# A minibinder on the sheet edge of a bacterial enoyl-CoA hydratase

The surface this minibinder covered on probable enoyl-CoA hydratase 1, a bacterial protein, was a patch of β-strands and an adjoining loop. It presented exposed backbone and several isoleucines among charged side chains.

Target sequence: MSYLYNPKGFYLEDYEIGREYTSQGRTITEADVVNFAGVSGDFNPLHTDEEFGKANQFGKRIAHGALGFIISNGLNNQMGIAEGTTIAFIECTVKYTAPLLIGDTVHIVVIPTEVIHSSKPGKGILKQLVKLVNQDERVIMESNQTLMVKSRV

Starting binder, 92 residues: PNRSQAIGPDALSHKDYEHGGYKYVAAIARLEDADAQYGPLVARVHRQSLEDLNDWTQVMAMLDDNEDGIDENSQDDLEAAMREAFNAYLAQ

In silico complex, binder last:
């Protein structure tokens, strides 16, 4: 079957607490910001009006904080470790610690912080810290996340 | 972490165990979405380092979800859940 979906994601037991799992990079473009404004409806001039941006403390437009968050989720999936084995994204905190700029190249670092087994077979809880990091090693966003993940036992 | 940190400030109960020359502490608390009164209970087991008596390492964390009826006001129920987590660790 040439169309059989066969992802190679981590089961709960595959995550190592404290280990840093690092994604590939992705350059943020104006198209990313325009597309996110379109899908979200968030056309705040902070993100869409360069003349408005010149007057702000950053001297240019900035990307939506939420765009940084959804990019981090995409990078987490592209790494392969979450694909097919993450059952549910239960909750998270998101802290924005620096602006995301058009032209930034970002990657994520995923750090498991706790693995919680279940008395029921087949699933458990993963807690992880995810950092979105730019080309200058500056942390743009941090997220503490709670996920339900498949387990082998 | 030290023993007090391993137990944690929000633990409903804790219990010491010994096995194989090691000391352990189990602690049971709500899963930390934290102030949630509805969250499941988690038993966490830490083992004391033989080389640094102030260093405790988590060796097991286990949700008790076999029956949603753990009575958090029952010390017997809390101890049974901590024992289950400890036994699960030993069975690994």
């Amino acid at each position: 079957m040439s169309y059989l979906y066969n992802p190679k994601g981590f089961y709960l037991e595959d995550y190592e607490i404290g280990r840093e799992y690092t994604s590939q990079g992705r350059t943020i473009t104006e198209a990313d910001v325009v597309n996110f404004a379109g899908v979200s409806g968030d056309f705040n001039p902070l993100h869409t009006d360069e003349e408005f941006g010149k007057a702000n403390q950053f001297g240019k437009r900035i990307a939506h904080g939420a765009l940084g968050f959804i990019i981090s989720n995409g990078l987490n999936n592209q790494m392969g470790i979450a694909e097919g084995t993450t059952i549910a994204f239960i909750e998270c905190t998101v802290k924005y610690t620096a602006p995301l700029l058009i032209g930034d190249t970002v990657h994520i670092v995923v750090i498991p912080t706790e693995v919680i087994h279940s008395s029921k077979p087949g699933k458990g809880i993963l807690k992880q810290l995810v950092k979105l990091v730019n080309q200058d090693e500056r942390v743009i966003m941090e997220s503490n996340q709670t996920l339900m993940v498949k387990s082998r036992v | 972490p030290n023993r007090s940190q391993a137990i944690g400030p929000d633990a409903l109960s804790h219990k010491d165990y010994e096995h194989g020359g090691y000391k352990y502490v189990a602690a049971i608390a709500r899963l930390e979405d934290a102030d949630a009164q509805y969250g499941p209970l988690v038993a966490r087991v830490h083992r004391q380092s033989l080389e640094d008596l102030n260093d405790w390492t988590q060796v097991m964390a286990m949700l008790d979800d076999n029956e949603d009826g753990i009575d958090e006001n029952s010390q017997d129920d809390l101890e049974a859940a901590m024992r289950e987590a400890f036994n699960a660790y030993l069975a690994q």

All structures here were computed, and each effect on binding was judged from a modelled interface, with nothing measured.

At the start, A61 and L63 in the binder's fourth strand paired with the backbone of target H117. Each design in this ranked series was made from, and compared with, the best one so far, which we'll call the parent.

## The charged rim and the isoleucine patch

We begin with R44D, in the binder's third strand, where predicted binding was much weaker. The arginine had lain against target E114 and formed a salt bridge with it, despite the like charge of target K127 nearby. With aspartate, the binder could not be placed reliably, plausibly because attraction to E114 had become repulsion.

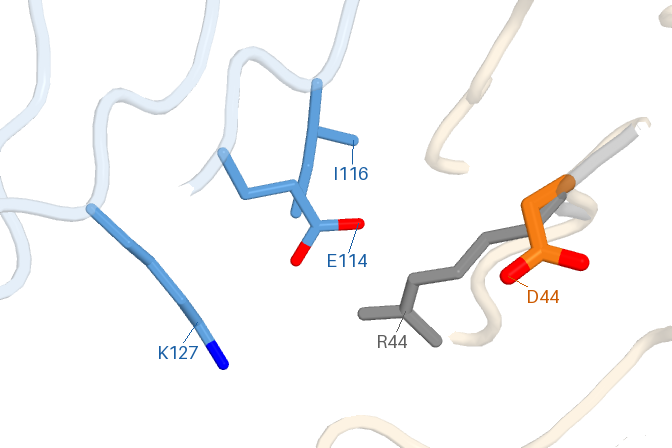
R44D overlaid on the parent's pose, with the old side chain gray, the new one orange, and target E114, I116 and K127 blue. The close-ups each come from a single predicted structure, whose polar contacts are dashed; the text counts only contacts that most of the models share.

D35A/E84R, in the second and third helices, was expected to enhance affinity greatly and became the parent. D35 had lacked a steady partner, whereas A35 packed against target I125. Nearby, binder A34 gained packing and a backbone hydrogen bond with target E91, and binder Y38 settled on target I90. E84 had only grazed target S119, and R84 made no lasting contact. Removing a charge beside the isoleucines may have let the second helix seat itself, although neither mutation was tried alone.

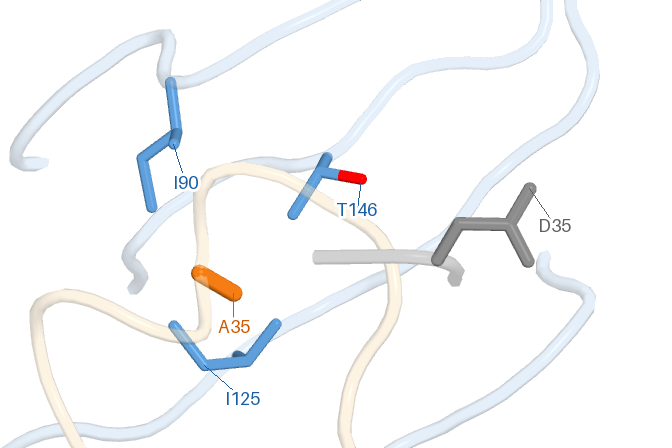
D35A near target I90, I125 and T146, with the old binder overlaid on the new pose.

## The paired strand and the target loop

With D65E/E67L, in the loop after the fourth strand, predicted binding fell sharply. D65 had hydrogen-bonded to target S118 and S119 and rested on K120, which binder E67 just brushed. No dependable binding mode remained. The longer glutamate may have overshot the serines, but the leucine could also have contributed.

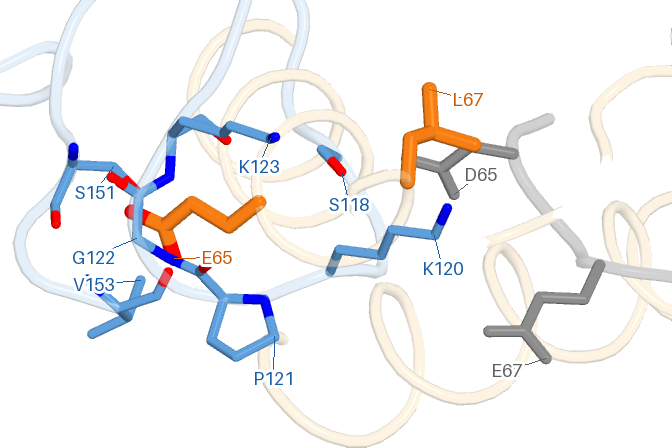
D65E/E67L on the parent's pose, beside target residues including S118, K120 and P121.

L63V, in the fourth strand, was expected to reduce affinity. Valine kept leucine's backbone pairing with target H117, extended it to S119, and packed on I116 and S118. Meanwhile, binder D65 traded its side-chain hydrogen bonds to target S119 for backbone bonding. These contacts did not clearly explain the decline.

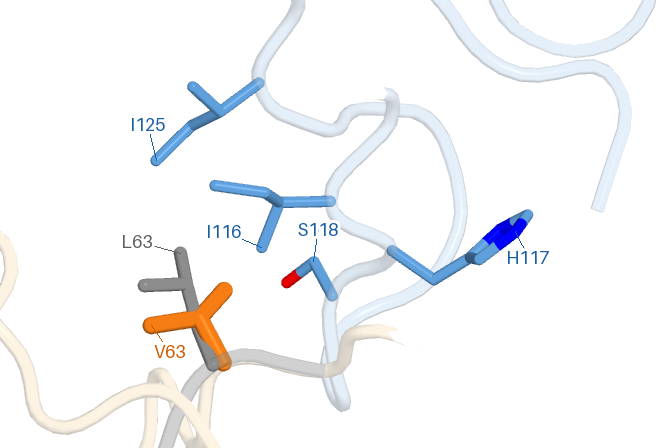
L63V with target I116, H117, S118 and I125.

On the same strand, A61K made predicted binding far weaker. Alanine had sat against target I116 while its backbone paired with H117. The lysine design had no convincing placement, suggesting that a long, charged side chain fitted poorly where the strands met.

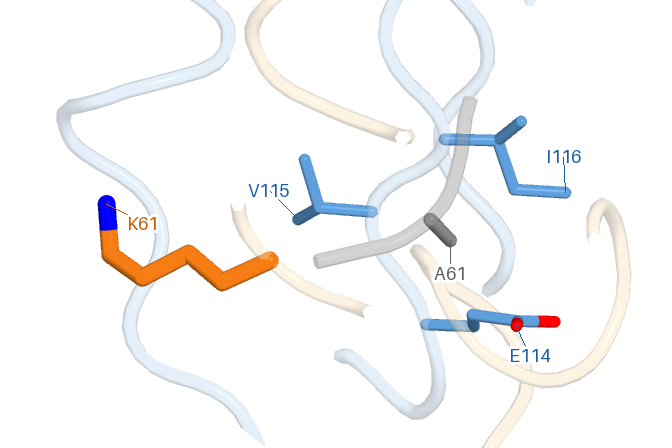
A61K on the parent's pose, with target E114, V115 and I116.

## Across the face of the sheet

D33Y, in the loop before the second helix, was expected to reduce affinity greatly. In the parent, D33 formed a salt bridge with target K127 and a hydrogen bond with T146, though it lay near the acidic E91. Tyrosine left the binder's position uncertain, probably through lost charge, added bulk or both.

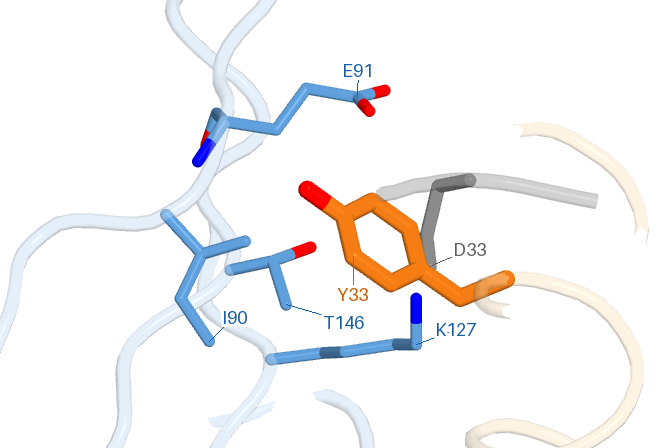
D33Y on the parent's pose, with target I90, E91, K127 and T146.

Back on the fourth strand, A61R gave much weaker predicted binding. Alanine's packing on target I116 and pairing with H117 gave way to an unresolved complex. As with lysine, the likely problem was a long, charged chain against a nonpolar neighbour.

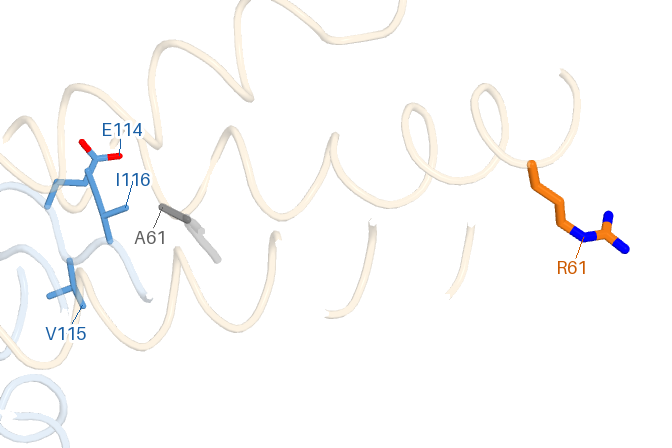
A61R on the parent's pose, with target E114, V115 and I116.

For V42I, in the third strand, expected affinity dropped steeply. Valine had packed on target I116, and with isoleucine no trustworthy pose emerged. A tight fit might leave no room for an extra carbon, but the contacts did not account for so large an effect.

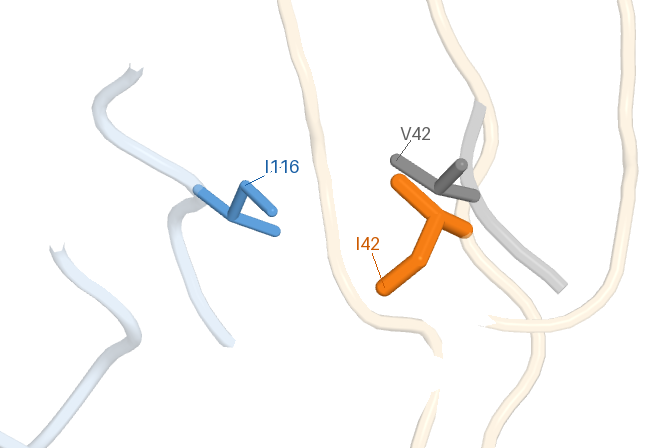
V42I beside target I116.

At the same position, V42D was predicted to bind far more weakly. Valine's nonpolar contact with target I116 gave way to no reliable arrangement. Burying a carboxylate is costly, so the two substitutions together suggested a site sensitive to both shape and polarity.

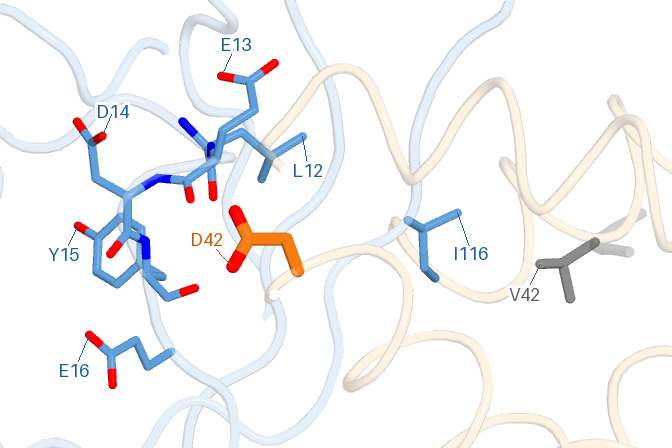
V42D on the parent's pose, with target I116 and the stretch from L12 to E16.

A35I, in the second helix, was expected to cut affinity severely. Alanine had fitted against target I125, while the isoleucine design could not be positioned with confidence. A branched side chain presumably held the helix too far from the sheet, however well its nonpolar character matched.

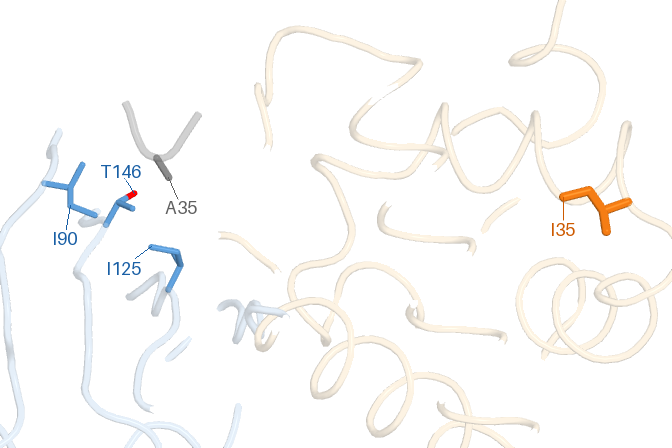
A35I on the parent's pose, with target I90, I125 and T146.

## The periphery and the second helix

Predicted binding was much weaker for K15E/A91N, in the first strand and third helix. Neither original residue had touched the target consistently, yet the design lacked a well-defined pose. The contacts offered no explanation, though an effect on the binder's own fold was possible.

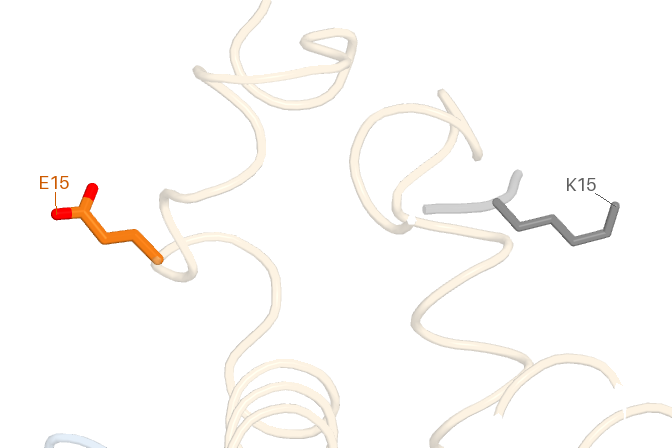
K15E on the parent's pose, with no target residue close enough to draw.

A34K, at the start of the second helix, brought a large loss of expected affinity. Alanine had packed on target E91 and bonded to it through the backbone, while lysine found no steady partner. Binder D33 also lost target K127 and T146, and binder A35 left target I125. Instead, the backbone of binder L31 bonded to target K127, and binder E32 pressed against the like-charged target E91. The whole segment appeared to have shifted.

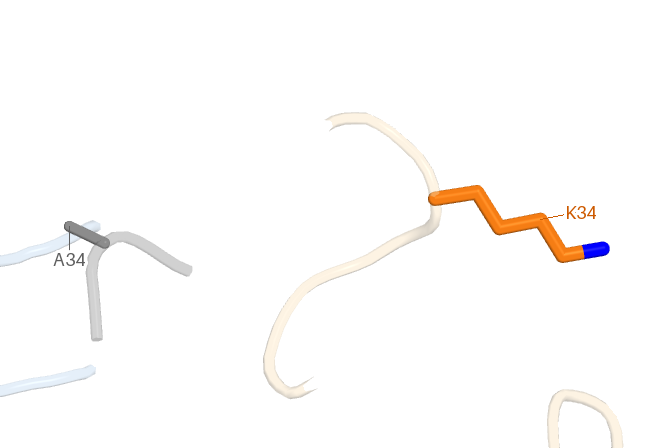
A34K with the old binder overlaid on the new pose and no target residue close enough to draw.

In the preceding loop, L31M gave stronger predicted binding and was carried forward. Leucine had scarcely reached target I116, whereas methionine packed against it, probably helped by its longer, flexible chain. Binder D33 added packing on target T146, and binder L63 paired with the backbone of target S119. The gain came even though binder D65 lost its side-chain hydrogen bonds to target S118 and S119, and binder R44 came near target K127.

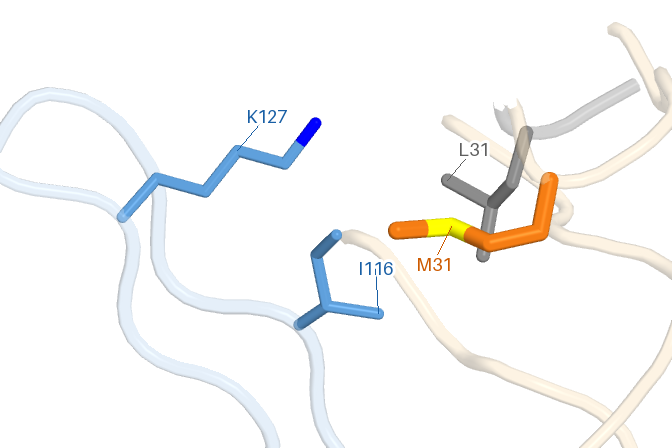
L31M with target I116 and K127.

D33A/A35F, spanning that loop and helix, was expected to reduce affinity drastically. D33 had engaged target K127 and T146, A35 had rested on target I125, and now no credible complex formed. Either the missing carboxylate or the bulky ring could have been responsible.

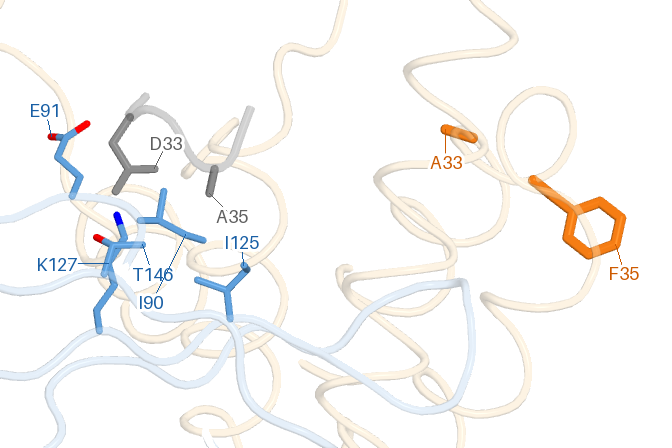
D33A/A35F on the parent's pose, with target I90, E91, I125, K127 and T146.

## The flanks of the interface

At the end of the fourth strand, D64F was expected to enhance affinity, making this design the parent. Aspartate had only skimmed target S119, while phenylalanine packed on it, perhaps because a ring offered the loop a broader surface. Binder D68 replaced E67 in a salt bridge with target K120. Binder D65 lost its backbone hydrogen bond to target S119, and binder E32 approached the like-charged target E114.

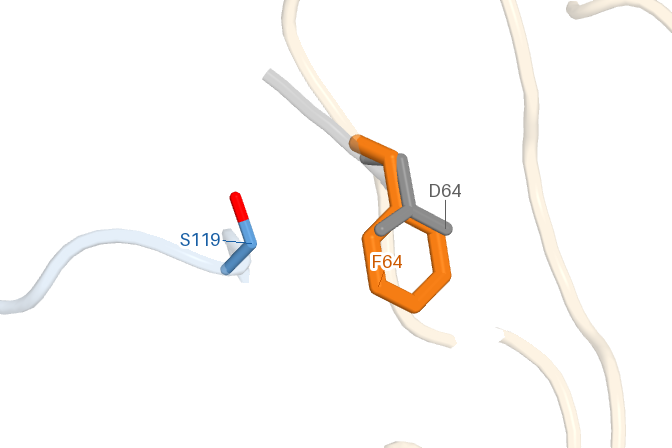
D64F beside target S119.

R44G, in the third strand, left predicted binding far weaker. Glycine removed the side chain that had packed and formed a salt bridge with target E114, and the binder found no secure position. Together with R44D, this suggested that losing arginine mattered even without an added negative charge, although glycine may also have loosened the strand.

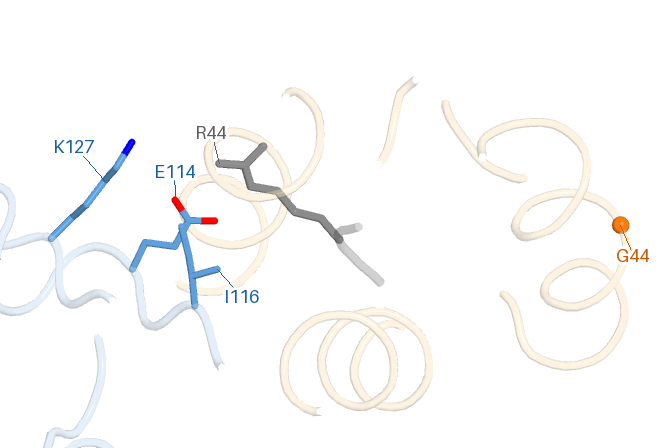
R44G on the parent's pose, with target E114, I116 and K127.

With Y38F/Y89F, in the second and third helices, expected affinity was essentially unchanged, and the parent stayed. F38 packed on target I90 and M148 just as tyrosine had, and binder position 89 had no steady contact either way. The hydroxyl groups seemed dispensable.

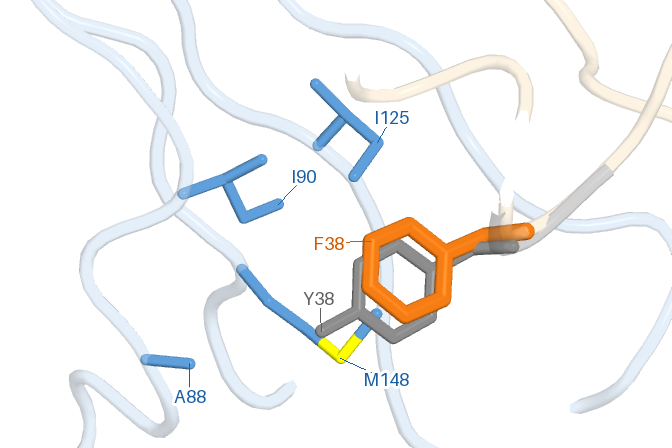
Y38F with target A88, I90, I125 and M148.

In the same two helices, A34K/R84N weakened predicted binding. This time K34 kept alanine's packing and backbone hydrogen bond with target E91. R84 had by now been bonding to the backbone of target S119, and the shorter asparagine lost that contact. This loss may have mattered, but A34K had fared poorly alone in an earlier parent, so either mutation could have contributed.

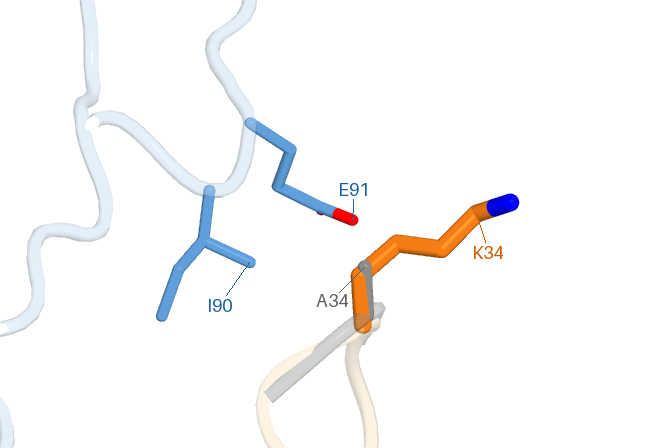
A34K with target I90 and E91.

## The interface as a whole

The best design carried L31M/D35A/D64F/E84R. Its interface was modelled with confidence, and its predicted binding was much stronger than that of the start.

Final sequence: PNRSQAIGPDALSHKDYEHGGYKYVAAIARMEDAAAQYGPLVARVHRQSLEDLNDWTQVMAMLFDNEDGIDENSQDDLEAAMRRAFNAYLAQ

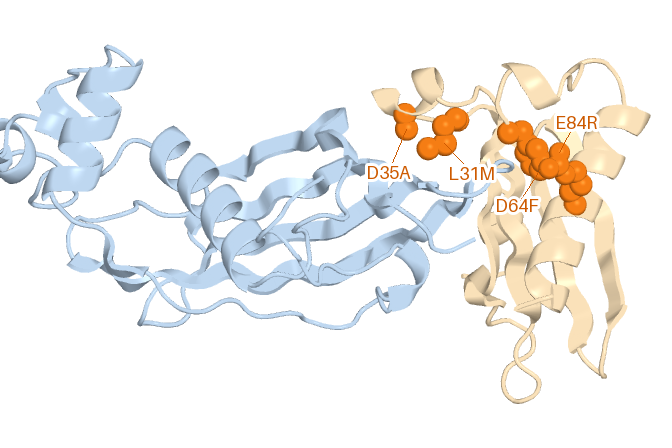
The final complex, with the target pale blue, the binder pale orange, and side chains that differ from the start as orange spheres.

So what did this target want? The predictions favored a binder strand paired with the backbone of target H117 and S119, with a small alanine at 61, leucine over valine at 63, and phenylalanine over aspartate at 64. Over the target's isoleucines, they favored nonpolar binder side chains of particular sizes: methionine at 31, alanine at 35, valine at 42, and either tyrosine or phenylalanine at 38. Around that patch, they preferred complementary charges, with binder D33 facing target K127 and binder R44 facing target E114, and the best design also kept acidic loop residues near target K120.

The predictions argued against removing the charges at binder positions 33 and 44, placing long basic side chains at 34 or 61, adding bulk at 35, and putting either a larger or an acidic residue at 42.